How does a small helical protein grip a surface where greasy side chains lie among charged ones? It has to cover the methionines, leucine and valine without leaving the neighboring arginines, lysines and carboxylates cut off from both water and a partner. That is the problem posed by this largely helical site on a Roadblock/LAMTOR2 domain-containing protein from the TACK group.

The target sequence is: MLSAEEVKKLDEACDKLVEHPKVRFAGVINDRGNMVAGDIKTGIKLYDTDARRKMRFNELVLEHSMRKEDDEILGSISFIASKREKVLMISIPMGEHLIIISAEPDSSVSEITGLCGKLFGL

The starting design, a 66-residue minibinder, is: MKSVKETMENLLEEYKEYLNPEELEKVQKPLDEFKSAPPSQSSPRWRAAYDFYILIDDVIRENDLR

Predicted complex (target, then binder):
Amino acid sequence: MLSAEEVKKLDEACDKLVEHPKVRFAGVINDRGNMVAGDIKTGIKLYDTDARRKMRFNELVLEHSMRKEDDEILGSISFIASKREKVLMISIPMGEHLIIISAEPDSSVSEITGLCGKLFGL
Amino acid sequence: MKSVKETMENLLEEYKEYLNPEELEKVQKPLDEFKSAPPSQSSPRWRAAYDFYILIDDVIRENDLR
């Protein structure tokens, strides 16, 4: 359970990340797929309903947990990115949480993950 | 991050109230297959985990349409 101060810091980091012109969404989810911090950029159309969005978060949690089984051989995960015609999705592990970012498909993964590292202290 | 087993169990706990007994049996099968698969054979374990996820996703989408 995150403290109110920890949530505030995460919210502030998400807010700064969404200031990037290419970032549509930045949020933090727990290991149950529930969003504990973050916001959506005003005026950006959501692609998913709330139920589908929650299940997409659950899929990301499961994916990270499965890939983490290779950590002894491959080292820890820095991020997972999926680039699609309409969106770039990035998920970054942070303890028991995931930072979830959606961005314009032509965004630079290295620029966004670098910014995320600075903002969340990674 | 929690283990794959814990993640699957948390997902089931989250959604089990939306599952009837037949649906519960269907999702329990790939969870049991995951638990019984040898750790040295990652492909059967990952397939079971994906089957588990797909079955829950299908039920959730079906309930959203009810």

Every structure and binding outcome here is a prediction, with no experimental measurement behind it.

The binder meets the target mainly through its first and third helices. Each variant is made from the working design, meaning the best one so far, and is compared with it. An edit is carried forward only if it improves predicted binding.

The first edit is S3P, in the binder's opening loop, where serine only grazes target S65. Against the target, the variant is predicted to perform on par with the working design. Proline finds no lasting contact, while binder M1 trades target K68 for H64, E96 and H97. The loop seems able to rearrange with little gain or cost, and serine stays.

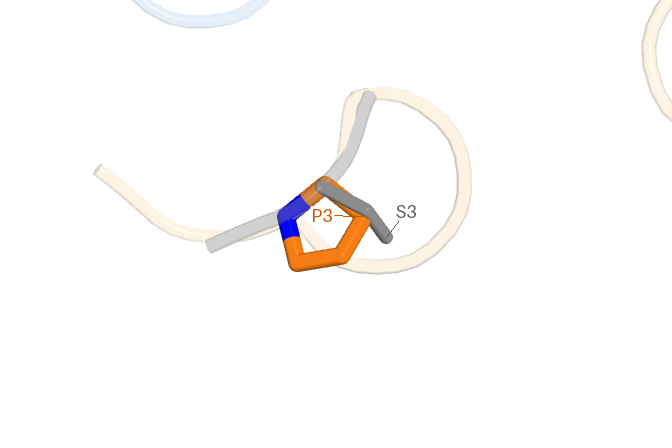
S3P, with the old side chain gray and the new one orange; target residues, blue in these close-ups, are too distant to be drawn here. These views use one predicted model apiece and draw its polar contacts as dashes; a bond that most other predictions lack is treated as absent in the text.

In the third helix, R61D reverses the charge of a binder arginine that sits near the similarly positive target R52. The binder ends up with worse predicted binding. An acid facing an arginine looks attractive on paper, but the variant cannot be placed reliably on the target, so its contacts offer no explanation. Arginine stays.

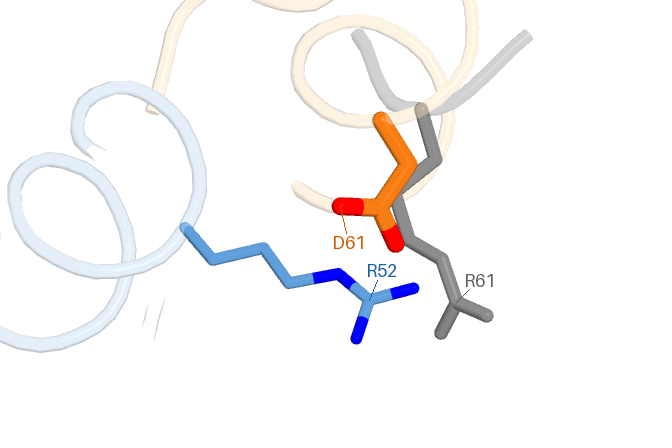
R61D beside target R52, with the variant laid onto the earlier design's pose.

At the start of the first helix, V4P replaces a valine resting against target S65, M66 and E69. Following this edit, the binder is expected to hold the target more tightly. Proline keeps the same neighbors, binder F34 and A49 now reach target M66, and binder M1 meets target S65, although binder Y15 loses its hydrogen bond to target N58. Proline is often comfortable in a helix's first turn, and its rigidity may help the binder settle around the methionine. V4P enters the working design.

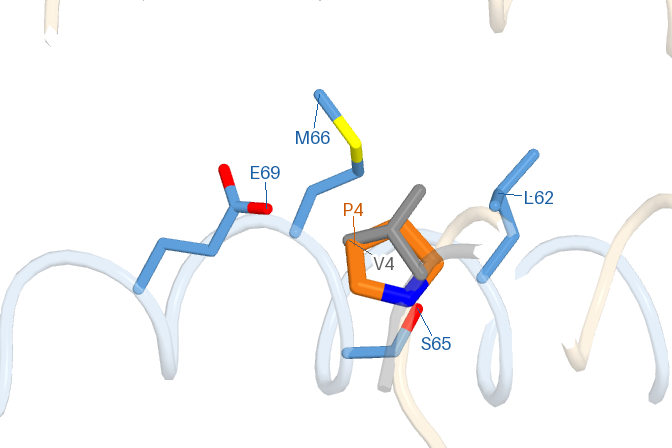
V4P with target L62, S65, M66 and E69.

Farther along that helix, Y15F removes the hydroxyl from a ring lying against target M55. The predicted outcome is a large improvement. Phenylalanine contacts target A51 and K54 as well as M55, and neighboring binder E14 gains a salt bridge to target R32. With its hydrogen bond to the target already gone, the hydroxyl may have been costly to bury, whereas a plain ring can nestle among nonpolar atoms. The working design is now V4P/Y15F.

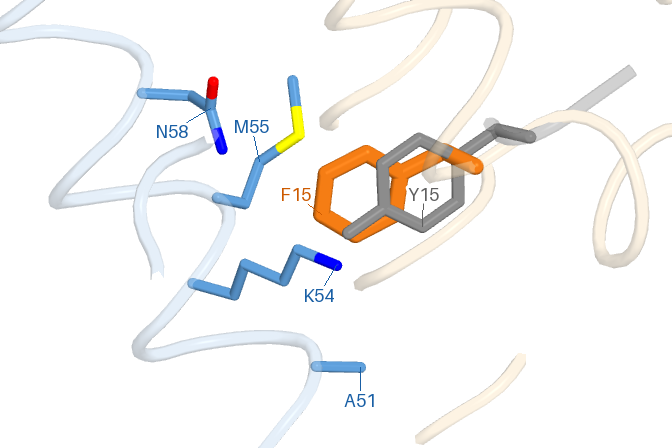
Y15F with target A51, K54, M55 and N58.

Next door, E14R replaces the glutamate that forms salt bridges with target R32 and K54. In short, the prediction is far worse. Arginine finds a hydrogen bond to target N34, but gives up those bridges and brings positive charge close to target K54. Exchanging attraction for repulsion is the likely cost, so glutamate stays.

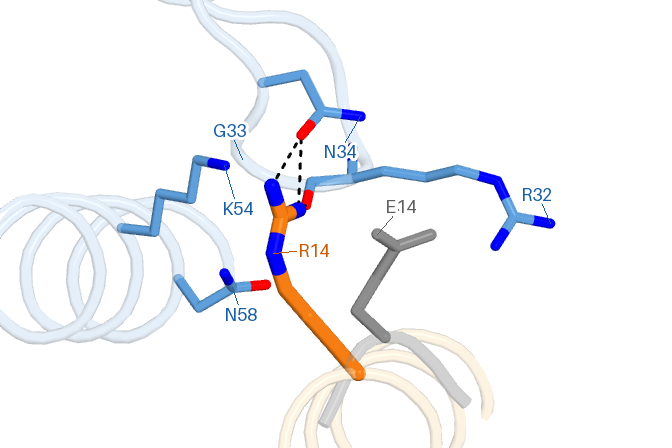
E14R with target R32, G33, N34, K54 and N58.

L11I moves the branch point of a first-helix side chain that touches target M55 and N58. This variant is computed to perform about as well as the working design. Isoleucine touches the same residues, suggesting that either shape supplies enough nonpolar surface. Leucine is retained.

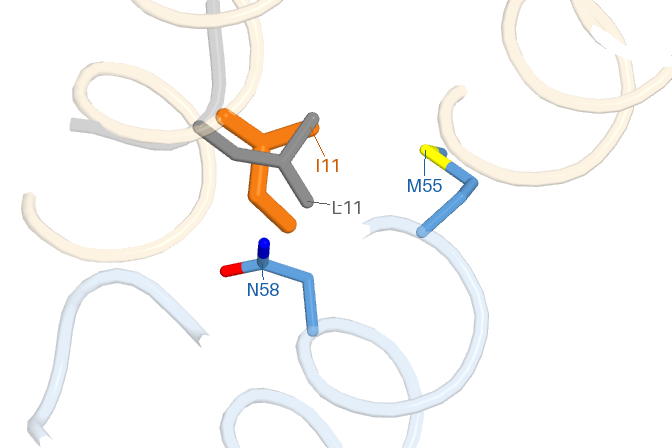
L11I with target M55 and N58.

Binder I56 leans on target M55 from the third helix, and I56E puts an acid in its place. The modelled binder ends up binding far worse. No dependable arrangement of the complex emerges, so the reason can only be inferred: a carboxylate pressed against methionine would shed water without gaining a countercharge. The edit is dropped.

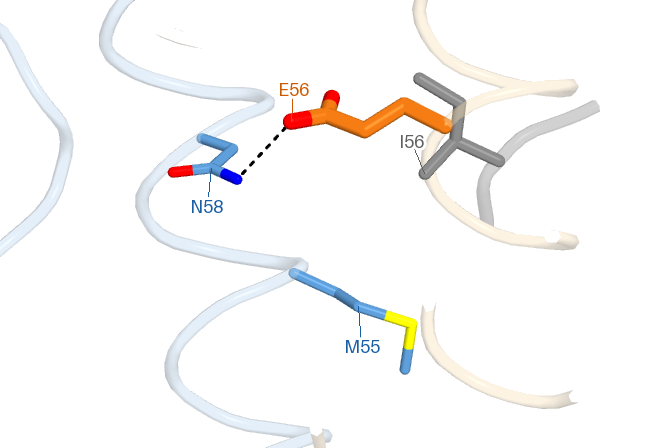
I56E with target M55 and N58.

N10Q lengthens a first-helix amide that lies against target R32 and hydrogen-bonds to it. After this edit, the binder is predicted to bind less tightly. Glutamine still touches the arginine but loses the hydrogen bond, and binder K2 gives up a salt bridge with target E96 and sits near the positive target R32. The shorter amide probably has the more suitable reach, and it stays.

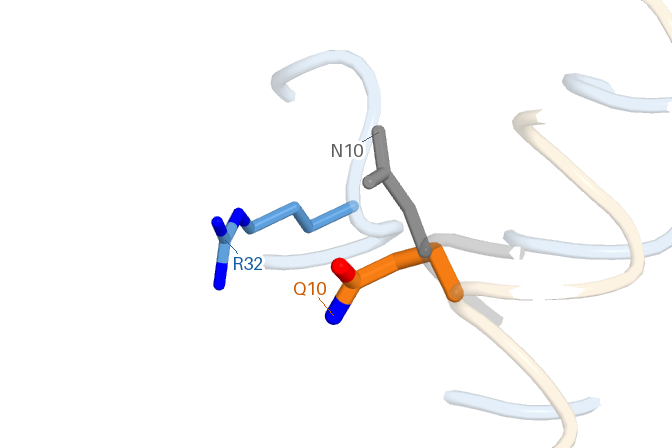
N10Q with target R32.

I56Q substitutes a neutral amide for the binder isoleucine that contacts target M55. The result is a large decline in predicted binding. Glutamine still reaches the methionine, but binder L11 loses contact with it. Charge alone therefore cannot account for the results at binder position 56; a polar, flexible side chain may also loosen the surrounding hydrophobic cluster. Isoleucine is kept.

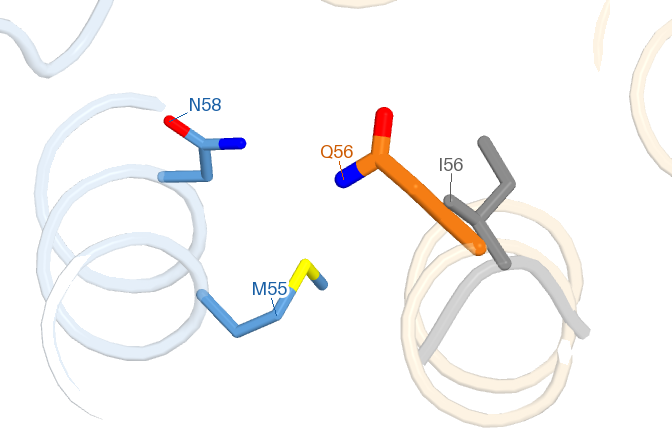
I56Q with target M55 and N58.

Early in the third helix, S42K replaces a serine that has no persistent contact with the target. In a word, the prediction is better. Lysine forms a salt bridge with target D70, apparently using its length and charge to extend the interface to a partner that serine does not engage. The working design becomes V4P/Y15F/S42K.

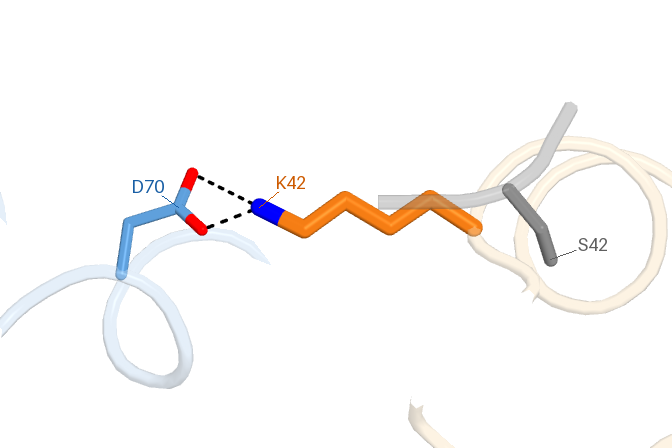
S42K with target D70.

L11I now returns on this new background, replacing the leucine beside target M55 and N58. Against the target, the variant's predicted performance matches that of the working design. This time isoleucine touches target N58 and L62, and exchanging one nonpolar neighbor for another seems to be an even trade. Leucine stays.

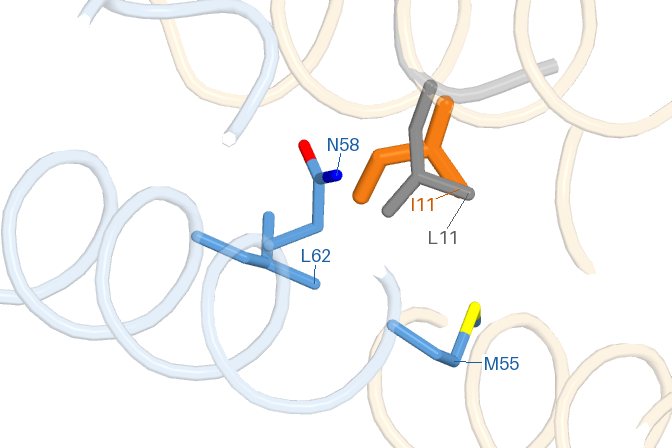
L11I with target M55, N58 and L62.

K16R swaps one positive side chain for another at a first-helix position with no regular target partner. The binder ends up, by prediction, binding about as well as before. Arginine finds no partner either, which probably explains the indifference, and the edit is not carried forward.

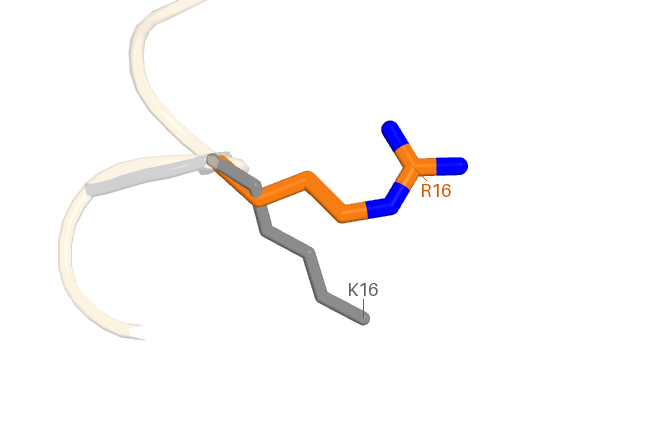
K16R, with no target residue near enough to be drawn.

I56V trims a single carbon from the binder side chain resting on target M55. With this edit, the binder is expected to bind far less tightly. Valine still touches the methionine, while binder K2 loses its salt bridge to target E96 and binder E14 fits less closely against target R32. These distant changes do not readily explain so large a loss. Since valine is also nonpolar and branched, the position appears to need isoleucine's volume too, and the edit is discarded.

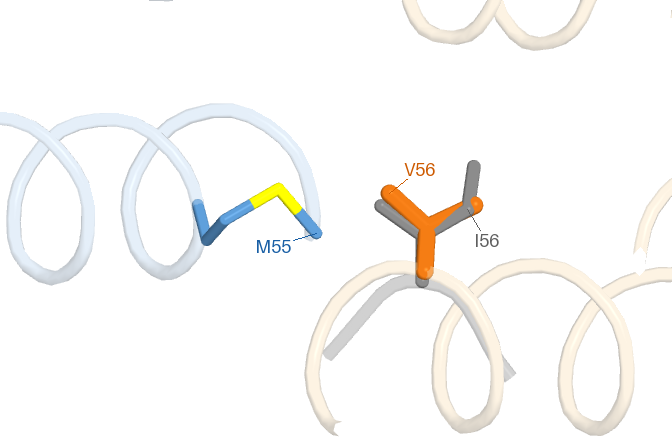
I56V with target M55.

Another edit, I56H, places an imidazole ring where isoleucine meets target M55. The computed outcome is a steep decline. The variant has no trustworthy placement from which to read contacts. A flat, polar ring plausibly fits poorly in a space suited to an aliphatic chain, and the working design is unchanged.

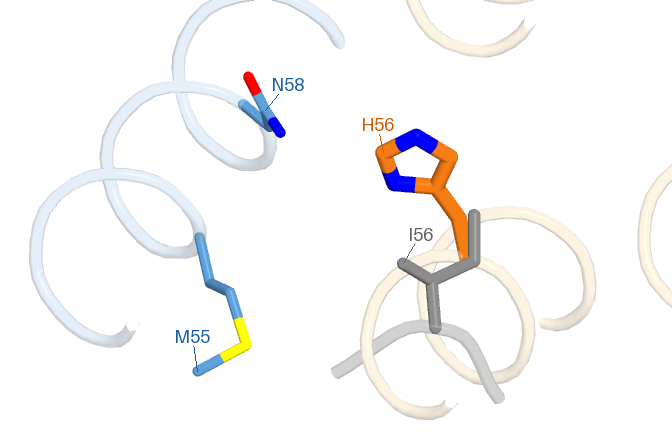
I56H with target M55 and N58.

N10D turns the binder amide that hydrogen-bonds to target R32 into an acid of similar size. The one-word summary of predicted binding is worse. Aspartate does form a salt bridge with that arginine, but binder E14 no longer lies as closely against it. As with glutamine here, binder K2 loses its bridge to target E96 and approaches target R32. Both substitutions may disturb a shared polar network, at a cost the new ion pair does not repay. Asparagine stays.

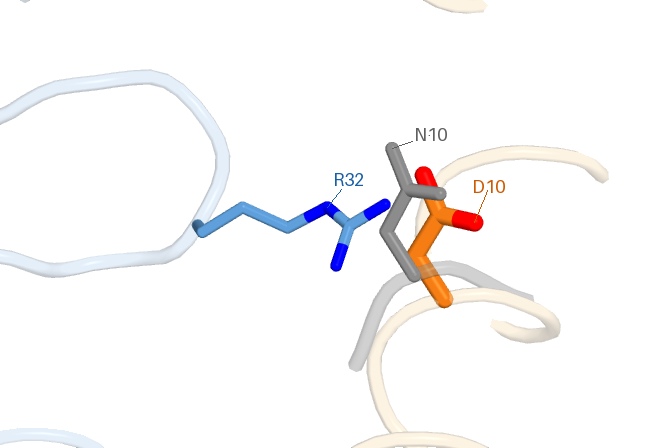
N10D with target R32.

In the first helix, T7V exchanges a hydroxyl for a methyl group on a side chain touching target V61 and L62. The variant is predicted to perform level with the working design. Valine keeps those contacts, suggesting that the small branched shape common to both residues matters more here than polarity. Threonine is retained.

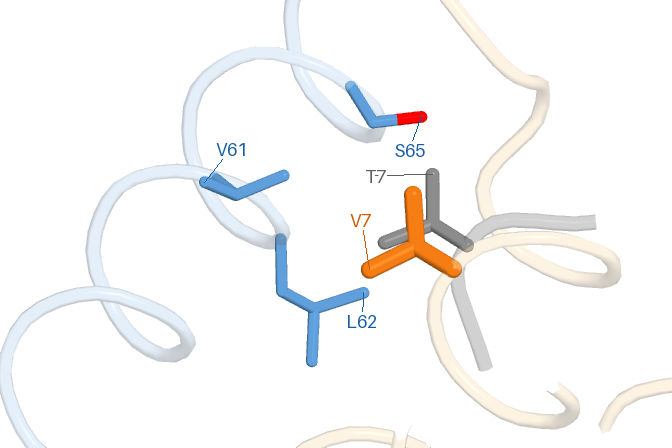
T7V with target V61, L62 and S65.

I56Q is tried again, now with binder K42 present, in place of the isoleucine against target M55. The binder ends up with far worse predicted binding, and this time its position on the target is uncertain. The added salt bridge elsewhere apparently cannot make up for losing isoleucine, which remains in place.

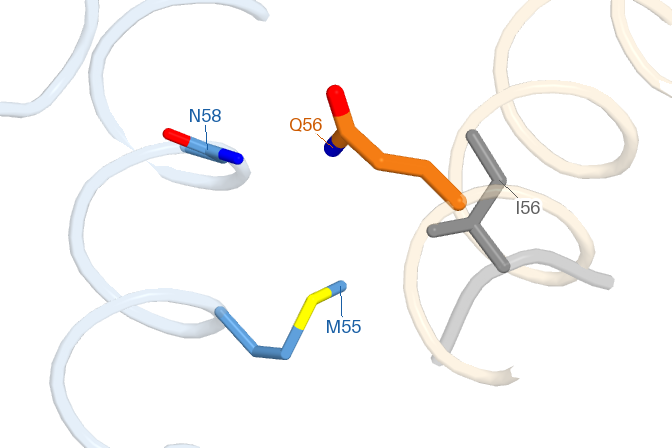
I56Q with target M55 and N58.

D57I replaces a third-helix aspartate that touches target M55 and forms a salt bridge with target R56. Following this edit, the modelled binder holds the target far less tightly. Isoleucine keeps the methionine contact but cannot form the bridge. On the first helix, binder T7 loses target V61 and binder N10 loses its hydrogen bond to target R32, so the aspartate may help set the binder's overall seating. It is kept.

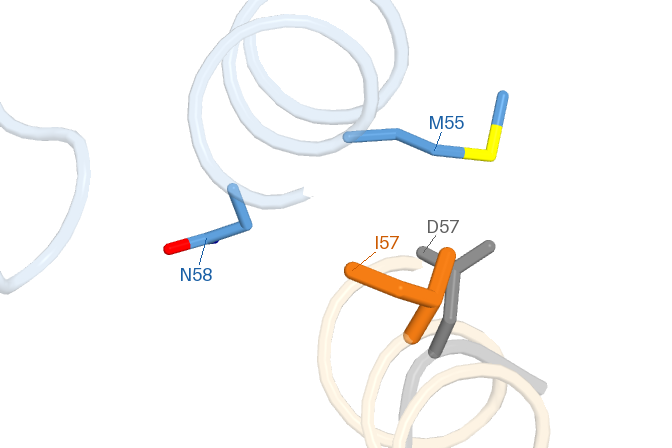
D57I with target M55 and N58, the old binder laid onto the new pose.

Near the end of the third helix, D64S removes an aspartate that forms a salt bridge with target R52 but also lies near the negative target D48. The outcome is essentially no change in predicted binding. Serine merely brushes both residues, so losing an attraction and relieving a repulsion may roughly cancel. Aspartate stays.

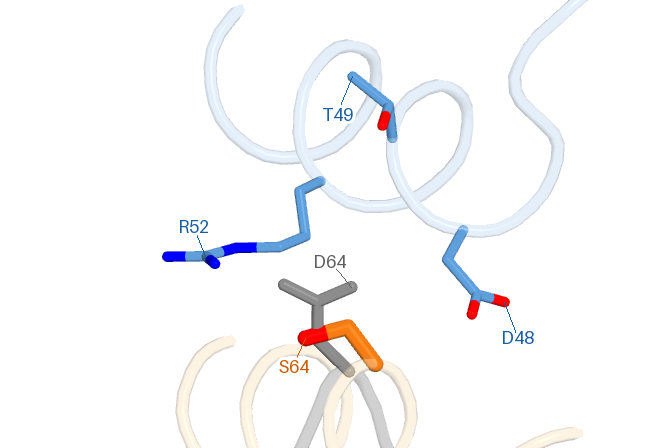
D64S with target D48, T49 and R52.

The best design overall is V4P/Y15F/S42K, which has a confidently modelled interface and is predicted to bind far better than the start.

Its sequence is: MKSPKETMENLLEEFKEYLNPEELEKVQKPLDEFKSAPPSQKSPRWRAAYDFYILIDDVIRENDLR

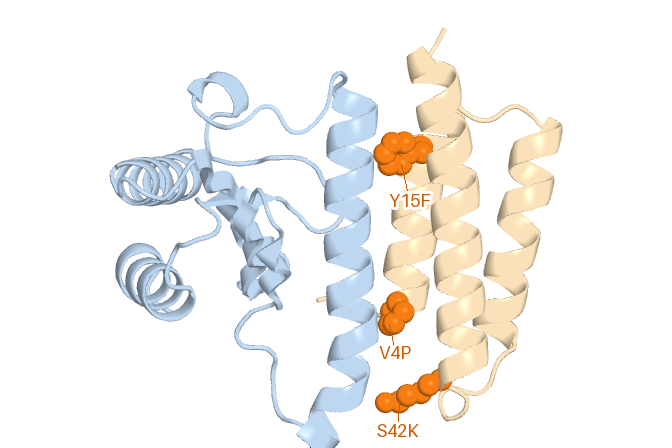
The whole final complex, with the target pale blue, the binder pale orange and the side chains that differ from the start shown as orange spheres.

The predictions favor a binder that fits closely around target M55, using L11 and F15 from the first helix and Y53, I56 and D57 from the third. Binder position 15 does much better with phenylalanine than tyrosine, at least with proline at position 4. Position 56 strongly prefers isoleucine to every smaller, polar or charged replacement tried. There is more freedom at binder position 11, which accepts leucine or isoleucine, and at 7, which accepts threonine or valine. Around target M66, the favored arrangement has binder P4 at the start of its helix, joined by F34, W46 and A49.

Around this nonpolar center, the predictions favor specific polar partners: binder N10 for target R32, binder E14 for target R32 and K54, binder D57 for target R56, and binder K42 for target D70. The edits to avoid in the binder include reversing the charge at 14, trading the acid at 57 for a hydrophobic side chain, and lengthening the amide at 10. Charge matching alone is an unreliable guide, since aspartate at binder position 10 or 61 lowers predicted binding despite a nearby target arginine. The added charge that the predictions reward reaches a new partner from a previously idle position and leaves the existing interface intact.